The target is the sperm-associated antigen 7 homolog from Eumalacostraca.

Target sequence: MDLLDSIMSKMAKPPSIDDKQKKLMREQQKVLDEARSKEREELSKFRRQMEQRVHSFILDDRLEKLRLEPMEQVARSVVRDVADVAGLTTYTFGVEGEDRYVMLFKKDYPLDERELHAYRNGLEWDPAQAQRLTAQLAEAQR

Starting nanobody, numbered sequentially like the target: QVQLQESGGGLVQPGGSLRLSCAASGTIFNLLLAGWYRQAPGKERELVASIFNGSFTYYAESVEGRFTISRDNVKNTLYLQMNSLKPEDTAMYYCRDFPNNSWGQGTQVTVSS

The two are predicted to dock like this:
């Protein structure tokens, strides 16, 4: 490549390939920053909504536990943090990617391993049935 | 274990103001989810106001607009500012920390001419 061609090539270039790449990279970064900002806003809104739900749950002395709707991991992490601030016990049940959810319990709730086992297996908790089974086992041992 | 002590009660004329304080002591606590209850003679204890994380407040309808709950994070103290007091506000006032279900001994508020 002779010297004149080199000079003319550099002088006649549109904004350099480096300048075009830099502009594209800045626009991509702007899109990513906006997406992250929106995600933070949505999580903050979700946190405020969850704080309101936890507040109402705590104030209602008739309630001992609260099963929340299935949520993704990020949302469940927010729930656990809100519940920790409020002094609630949390457990996670269900299957990741399908129906994984958090259940909240008031601090003084007498959580039974049989109850936990039921939830881990996708069943309802029936304390009357558990009492009947215990009585049947005691009778059978005679 | 959290111990709660209310103060600031007293005798006041109708239309007057009082500020109740609830100081927490003990090993570990925060008043991030706390409230004020009151109990008049012959009546059940009722929730007057509560606060969660400085972001959410609740007020009973009978006191809304007249009472303000607030918290001082530095002093670990819960307040109830009571304005425009009425004779029906006469009661023993209790502070409650919800996470630990802890109660103070109460402070008497009497609104009488």
């Amino acid at each position: 490549m002779d010297l004149l061609d080199s000079i003319m090539s550099k002088m006649a270039k549109p904004p350099s390939i480096d300048d075009k790449q830099k502009k594209l990279m800045r626009e991509q970064q702007k899109v990513l920053d906006e997406a992250r900002s929106k995600e933070r806003e949505e999580l903050s809104k979700f946190r405020r909504q969850m704080e309101q739900r936890v507040h109402s749950f705590i104030l209602d002395d008739r309630l001992e536990k609260l099963r929340l709707e299935p949520m993704e991991q990020v949302a469940r992490s927010v729930v656990r943090d809100v519940a920790d601030v409020a002094g609630l016990t949390t457990y996670t049940f269900g299957v990741e990617g399908e129906d994984r959810y958090v259940m909240l319990f008031k601090k003084d709730y007498p959580l039974d391993e049989r109850e936990l086992h039921a939830y881990r297996n996708g069943l309802e908790w029936d304390p009357a049935q558990a009492q009947r089974l215990t009585a049947q086992l005691a009778e059978a041992q005679r | 274990q959290v111990q709660l002590q209310e103060s600031g009660g007293g005798l006041v004329q109708p239309g007057g103001s009082l500020r109740l304080s609830c100081a927490a002591s003990g090993t570990i606590f925060n008043l991030l989810l706390a409230g004020w209850y009151r109990q008049a003679p012959g009546k059940e204890r009722e929730l007057v106001a509560s606060i969660f994380n400085g972001s959410f407040t609740y007020y009973a309808e009978s006191v809304e607009g007249r009472f303000t709950i607030s918290r001082d994070n530095v002093k670990n103290t819960l307040y109830l500012q009571m304005n425009s007091l009425k004779p029906e506000d006469t009661a023993m006032y209790y502070c409650r920390d919800f996470p630990n279900n802890s109660w103070g001994q109460g402070t008497q508020v009497t609104v009488s001419s």

All structures here were computed, and each substitution's effect was inferred from those predictions rather than measured.

## Variant 1

It seemed that S50V + F52D, placed in the starting design, was unfavorable to predicted binding. In the binder's CDR2, S50 had hydrogen-bonded to target H55, while F52 lay against target E51, V54, H55, V82 and V85. The variant could not be placed reliably on the target. Valine lacks serine's hydroxyl, and aspartate brings a negative charge to a largely nonpolar patch beside a glutamate, so either could have been responsible.

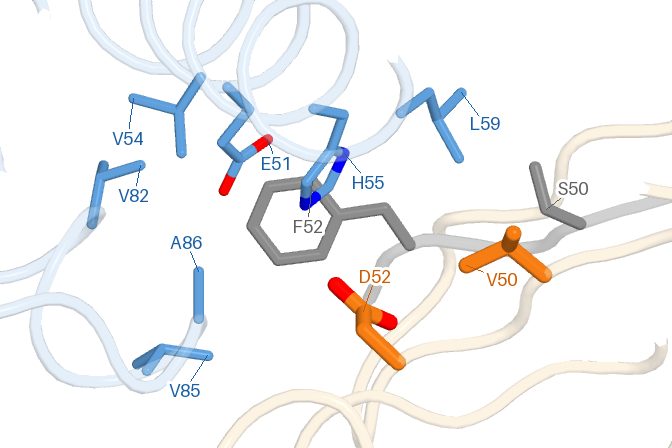
S50V + F52D near target E51, V54, H55, V82 and V85, with old side chains gray, new ones orange and target residues blue. Dashes in these pictures mark polar contacts in a single prediction; the description keeps to bonds found in a majority of the models.

## Variant 2

The modelled interaction of the F52L + P99I variant lost strength against the running best, still the starting design. Binder P99, in CDR3, had rested on target A86, but no dependable binding arrangement emerged after the change. Leucine offers less surface than the F52 ring, and replacing proline frees the backbone; their effects could not be separated.

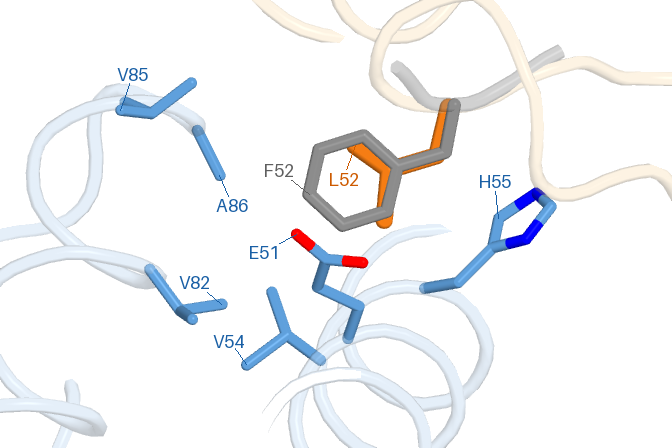
F52L with target E51, V54, H55, V82, V85 and A86.

## Variant 3

Against the running best, N101P likely lost on predicted binding. Binder N101 had only grazed target D108, yet the variant's position became uncertain. So slight a contact does not explain the loss. Proline may have constrained CDR3, where neighboring N100 hydrogen-bonded to target K107.

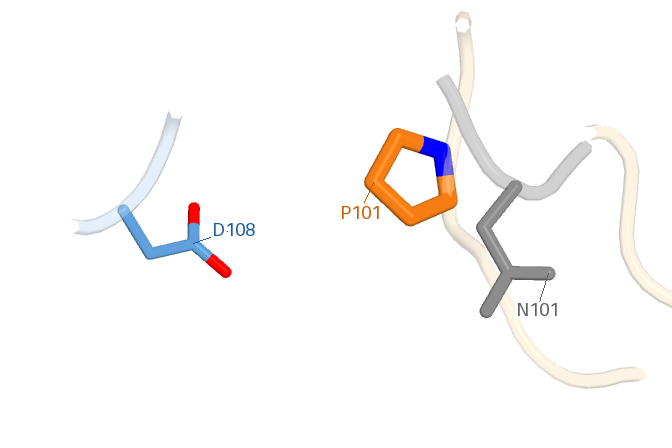
N101P beside target D108.

## Variant 4

For F56I, computed binding to the target was much higher. In CDR2, binder F56 had leaned on target R48, E51 and Q52. Isoleucine gave up R48, kept E51 and Q52, and reached H55, while binder S50 gained contact with target L59. The smaller side chain probably let the loop settle more closely against this polar stretch of helix. This variant became the running best.

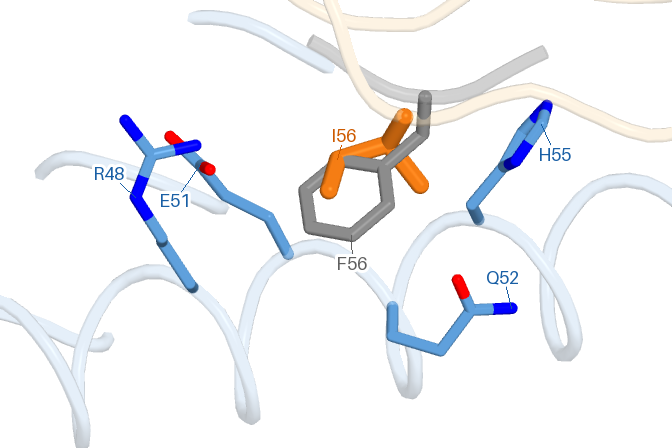
F56I among target R48, E51, Q52 and H55.

## Variant 5

It seemed that F52L + Y58I, placed in the running best, was strongly unfavorable to predicted binding. Binder F52 had by now extended its contacts to target A86, and binder Y58, also in CDR2, had lain against target L59. The model found no convincing placement for the variant. Both aromatic rings went at once, leaving the cause open.

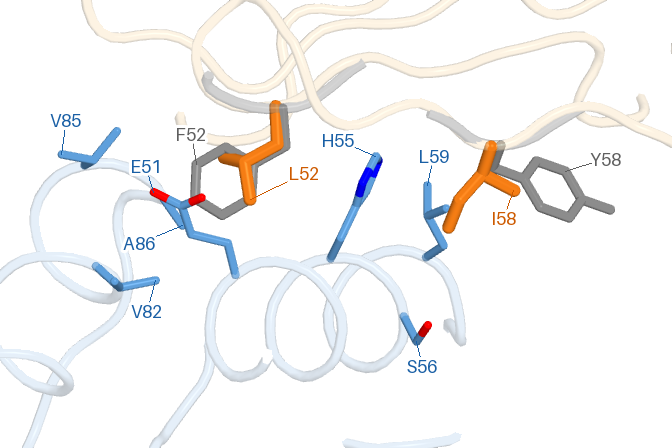
F52L + Y58I near target E51, H55, L59, V82, V85 and A86.

## Variant 6

The modelled interaction of the F52L + Y58F variant lost a great deal of strength against the running best, again with no reliable pose. Phenylalanine preserved the ring that binder Y58 had set against target L59, removing only its hydroxyl. Suspicion therefore fell on the recurring F52L, though it had not been tested alone.

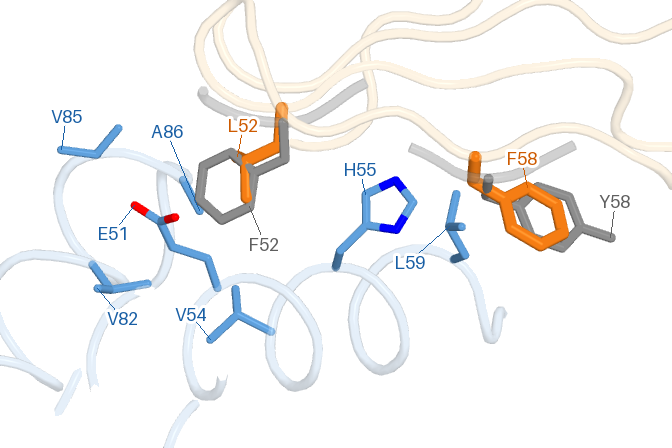
F52L + Y58F near target V54, H55, L59, V82 and V85.

## Variant 7

Against the running best, I56S + Y58I likely won on predicted binding. Binder S56 left target E51, stayed against Q52 and H55, and hydrogen-bonded to H55 through both side chain and backbone. Binder I58 kept the contact with target L59 and added H55. Elsewhere, binder L33 reached target H55, and binder S55 met target R48 and hydrogen-bonded to E51.

Smaller side chains apparently allowed a closer fit around the histidine, whose ring can both pack and hydrogen-bond. The credit belonged to the pair, and both were carried into the new running best.

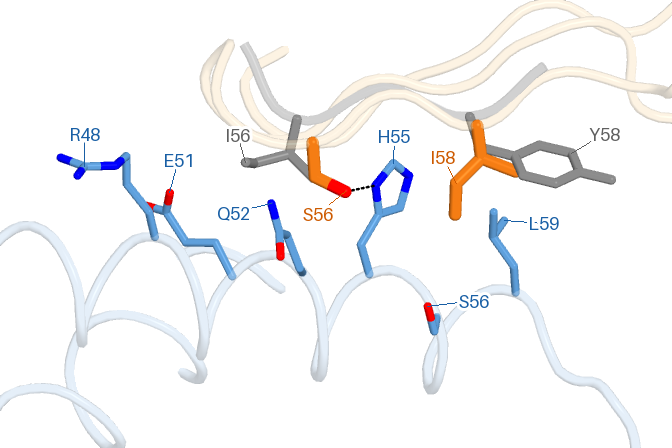
I56S + Y58I with target R48, E51, Q52, H55 and L59.

## Variant 8

For S56R, computed binding to the target was much lower. Binder S56 had sat against target Q52 and hydrogen-bonded to H55; with arginine, the complex had no trustworthy arrangement. The long, charged side chain probably could not fit, consistent with the earlier gains as this position shrank.

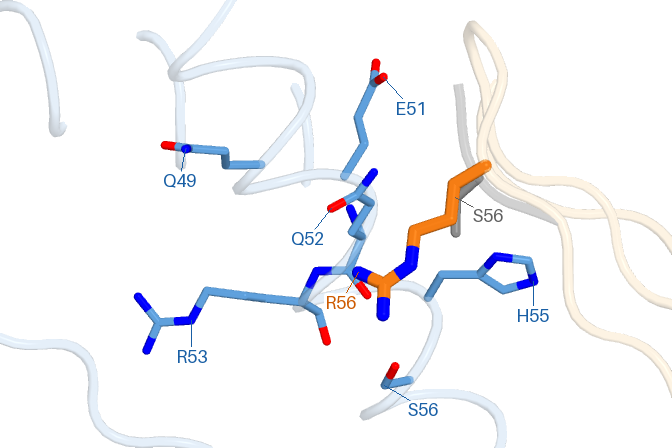
S56R laid onto the earlier design's pose, near target E51, Q52, R53 and H55.

## Variant 9

It seemed that F52L + S56F, placed in the running best, was strongly unfavorable to predicted binding. The variant could not be positioned with confidence. It removed the binder ring covering the target's valines and restored the original bulk at binder position 56, sacrificing the hydroxyl that bonded to target H55. Both changes plausibly contributed.

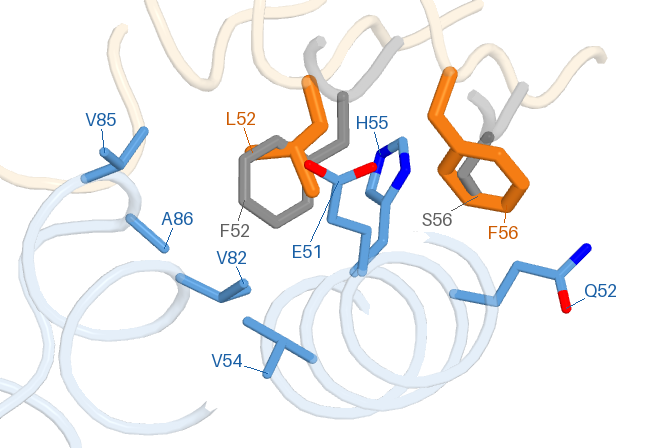
F52L + S56F near target Q52, V54, H55, V82 and V85.

## Variant 10

The modelled interaction of the S50A + I58L variant lost considerable strength against the running best. Binder S50 had hydrogen-bonded to target H55 and touched L59, whereas alanine made no consistent contact. At binder position 58, leucine merely brushed L59, where isoleucine had pressed against both H55 and L59.

The nanobody shifted, and its CDR1 residues L32 and L33 lost contacts. Gains elsewhere, including a salt bridge from binder R96 to target D61, did not compensate. The missing hydroxyl, the altered branching or both may have loosened the hold on H55.

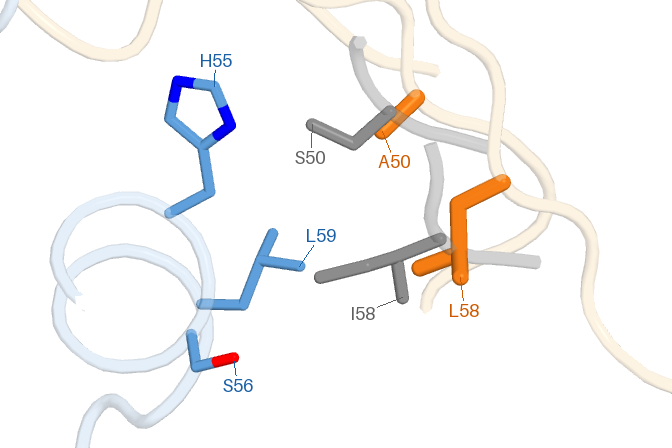
S50A + I58L beside target H55, S56 and L59.

## Variant 11

Against the running best, I58Y + P99I likely lost on predicted binding. The restored binder tyrosine met target L59 but not H55. Binder I99 only skimmed target V85, A86 and K107, where proline had sat firmly on A86. Binder L33 also left target H55, and binder S55 left R48. This suggested that compact side chains fit better, without showing which position mattered more.

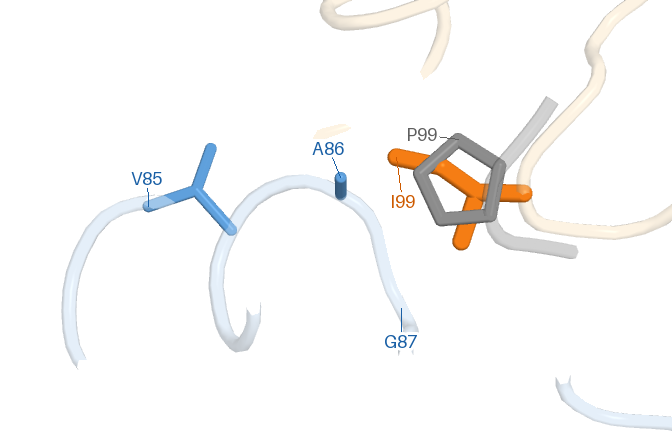
P99I near target V85, A86 and G87.

## Variant 12

For I51N + T57I, computed binding to the target was about steady. Both CDR2 positions had only marginal contact with target H55, before and after, which may explain their tolerance of opposite changes in polarity. Binder N53 stopped packing against target E51 at little apparent cost. The running best stayed unchanged.

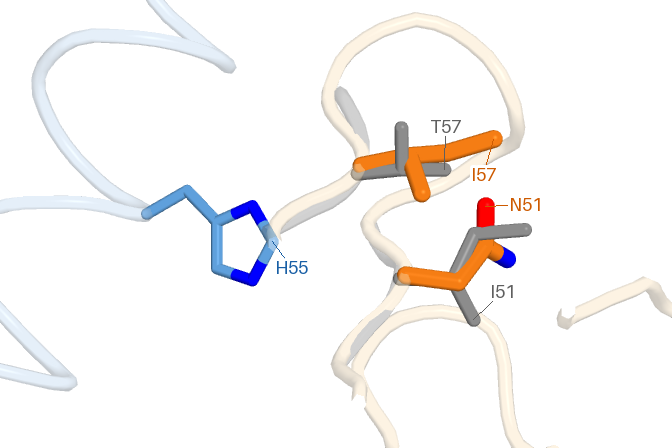
I51N + T57I beside target H55.

## Variant 13

It seemed that F52L + S55Q, placed in the running best, was strongly unfavorable to predicted binding. Binder L52 still reached target E51, H55 and A86 but missed V54, V82 and V85, suggesting that leucine could not span the nonpolar patch. Binder Q55 scarcely met target E51, losing serine's hydrogen bond there and its contact with R48. Nearby contacts slipped too, although binder N53 gained target V85. Either substitution could have driven the decline.

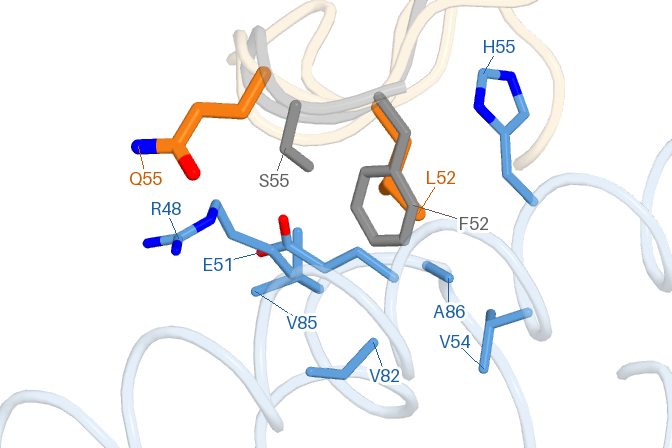
F52L + S55Q with target R48, E51, V54, H55, V82 and V85.

## Variant 14

The modelled interaction of the F52Y variant lost strength against the running best. Tyrosine kept most of the ring's contacts and hydrogen-bonded to the backbone of target V82, but left A86. Binder S56 also lost its backbone hydrogen bond to target H55, and binder N53 its packing against E51. Accommodating the hydroxyl probably nudged the loop, costing more than the new bond returned.

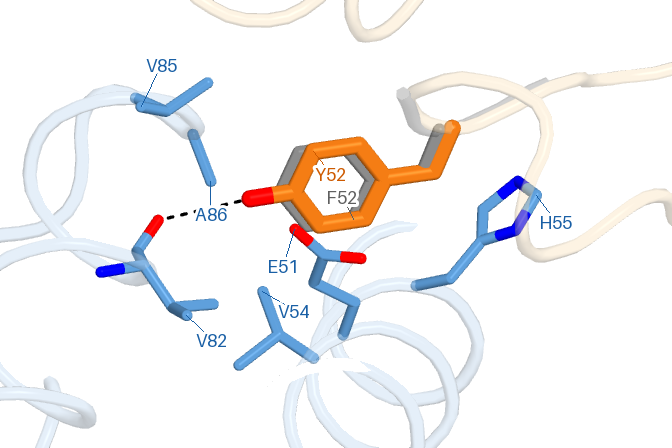
F52Y among target E51, V54, H55, V82, V85 and A86.

## Variant 15

Against the running best, S50P + N53R likely lost heavily on predicted binding. Binder S50 and N53 had hydrogen-bonded to target H55 and E51, respectively, and no credible pose remained. Arginine might seem a natural partner for glutamate, but it is much longer than asparagine, and the accompanying proline removed a hydroxyl and may have distorted the backbone. Neither could be blamed alone.

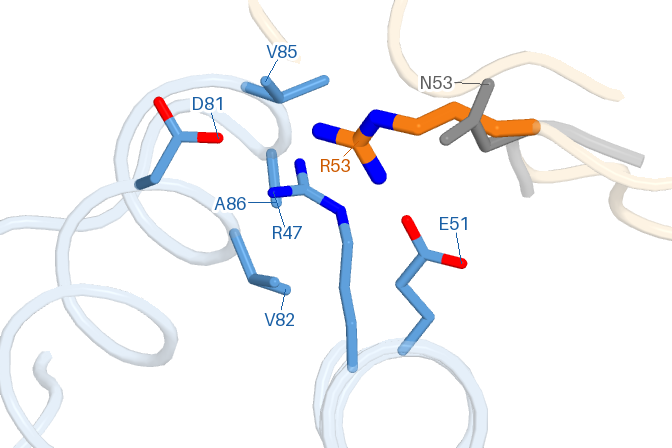
N53R laid onto the earlier design's pose, near target R47, E51, D81 and V85.

## Variant 16

For L33A + I51Y, computed binding to the target was higher. In CDR1, binder L33 had lain against target H55, I58 and A86; alanine only brushed I58, V85 and A86. Binder Y51, like the isoleucine before it, hardly touched H55.

The gains appeared elsewhere: binder F52 reached target I58, N53 met target V85, and R96 formed its salt bridge with target D61. Meanwhile, binder L32, N53 and S55 lost packing against target V85, E51 and R48, respectively. Trimming L33 may have made room for F52, but the tyrosine's contribution was not separated. Both substitutions were kept.

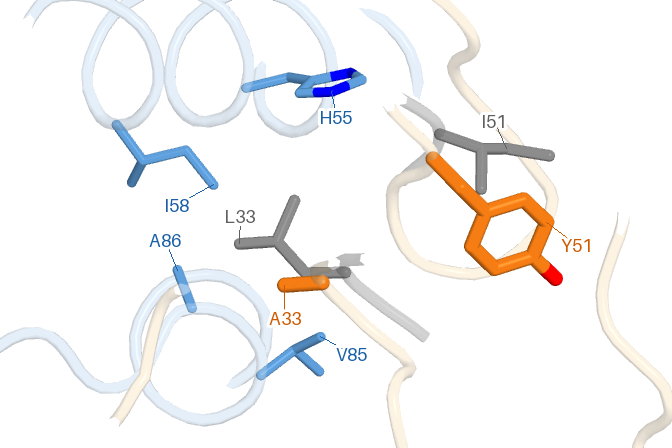
L33A + I51Y near target H55, I58, V85 and A86.

## What the predictions favor

The overall best design was variant 16, carrying L33A + I51Y + F56S + Y58I. It had a confidently modelled interface and far better predicted binding than the start.

Final sequence: QVQLQESGGGLVQPGGSLRLSCAASGTIFNLLAAGWYRQAPGKERELVASYFNGSSTIYAESVEGRFTISRDNVKNTLYLQMNSLKPEDTAMYYCRDFPNNSWGQGTQVTVSS

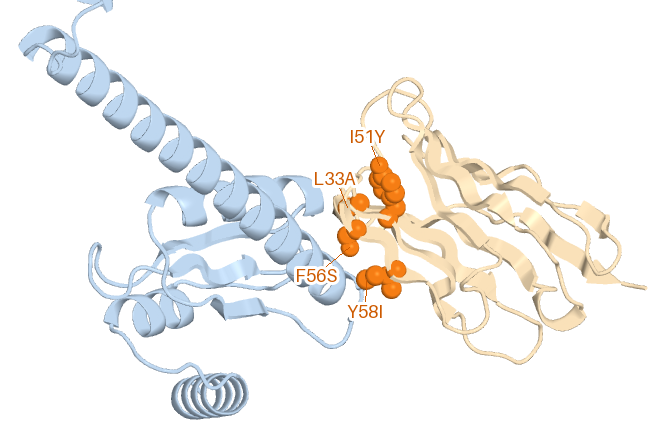
The whole final complex, with the target pale blue, the binder pale orange and side chains that differ from the start as orange spheres.

The predictions favor phenylalanine at binder position 52, covering target V54, I58, V82, V85 and A86 and reaching E51 and H55. Every variant replacing it fared worse, even with tyrosine alone.

Around target H55, they favor small hydrogen-bonding side chains, with serines at binder positions 50 and 56, and a branched hydrophobic isoleucine at 58. Short polar residues, binder N53 and S55, suit target E51. Target L59 draws nonpolar contact from binder I58, framework L47 and CDR3 F98. The rest of the CDR3 interface pairs binder R96 with target D61, P99 with target A86 and G87, and N100 with target K107. Alanine at binder position 33 and tyrosine at 51 are supported only as a pair.

The predictions argue against bulk at binder position 56 and proline at 101. Less certainly, since these came with other substitutions, they discourage removing the S50 hydroxyl, lengthening N53 or S55, and replacing P99.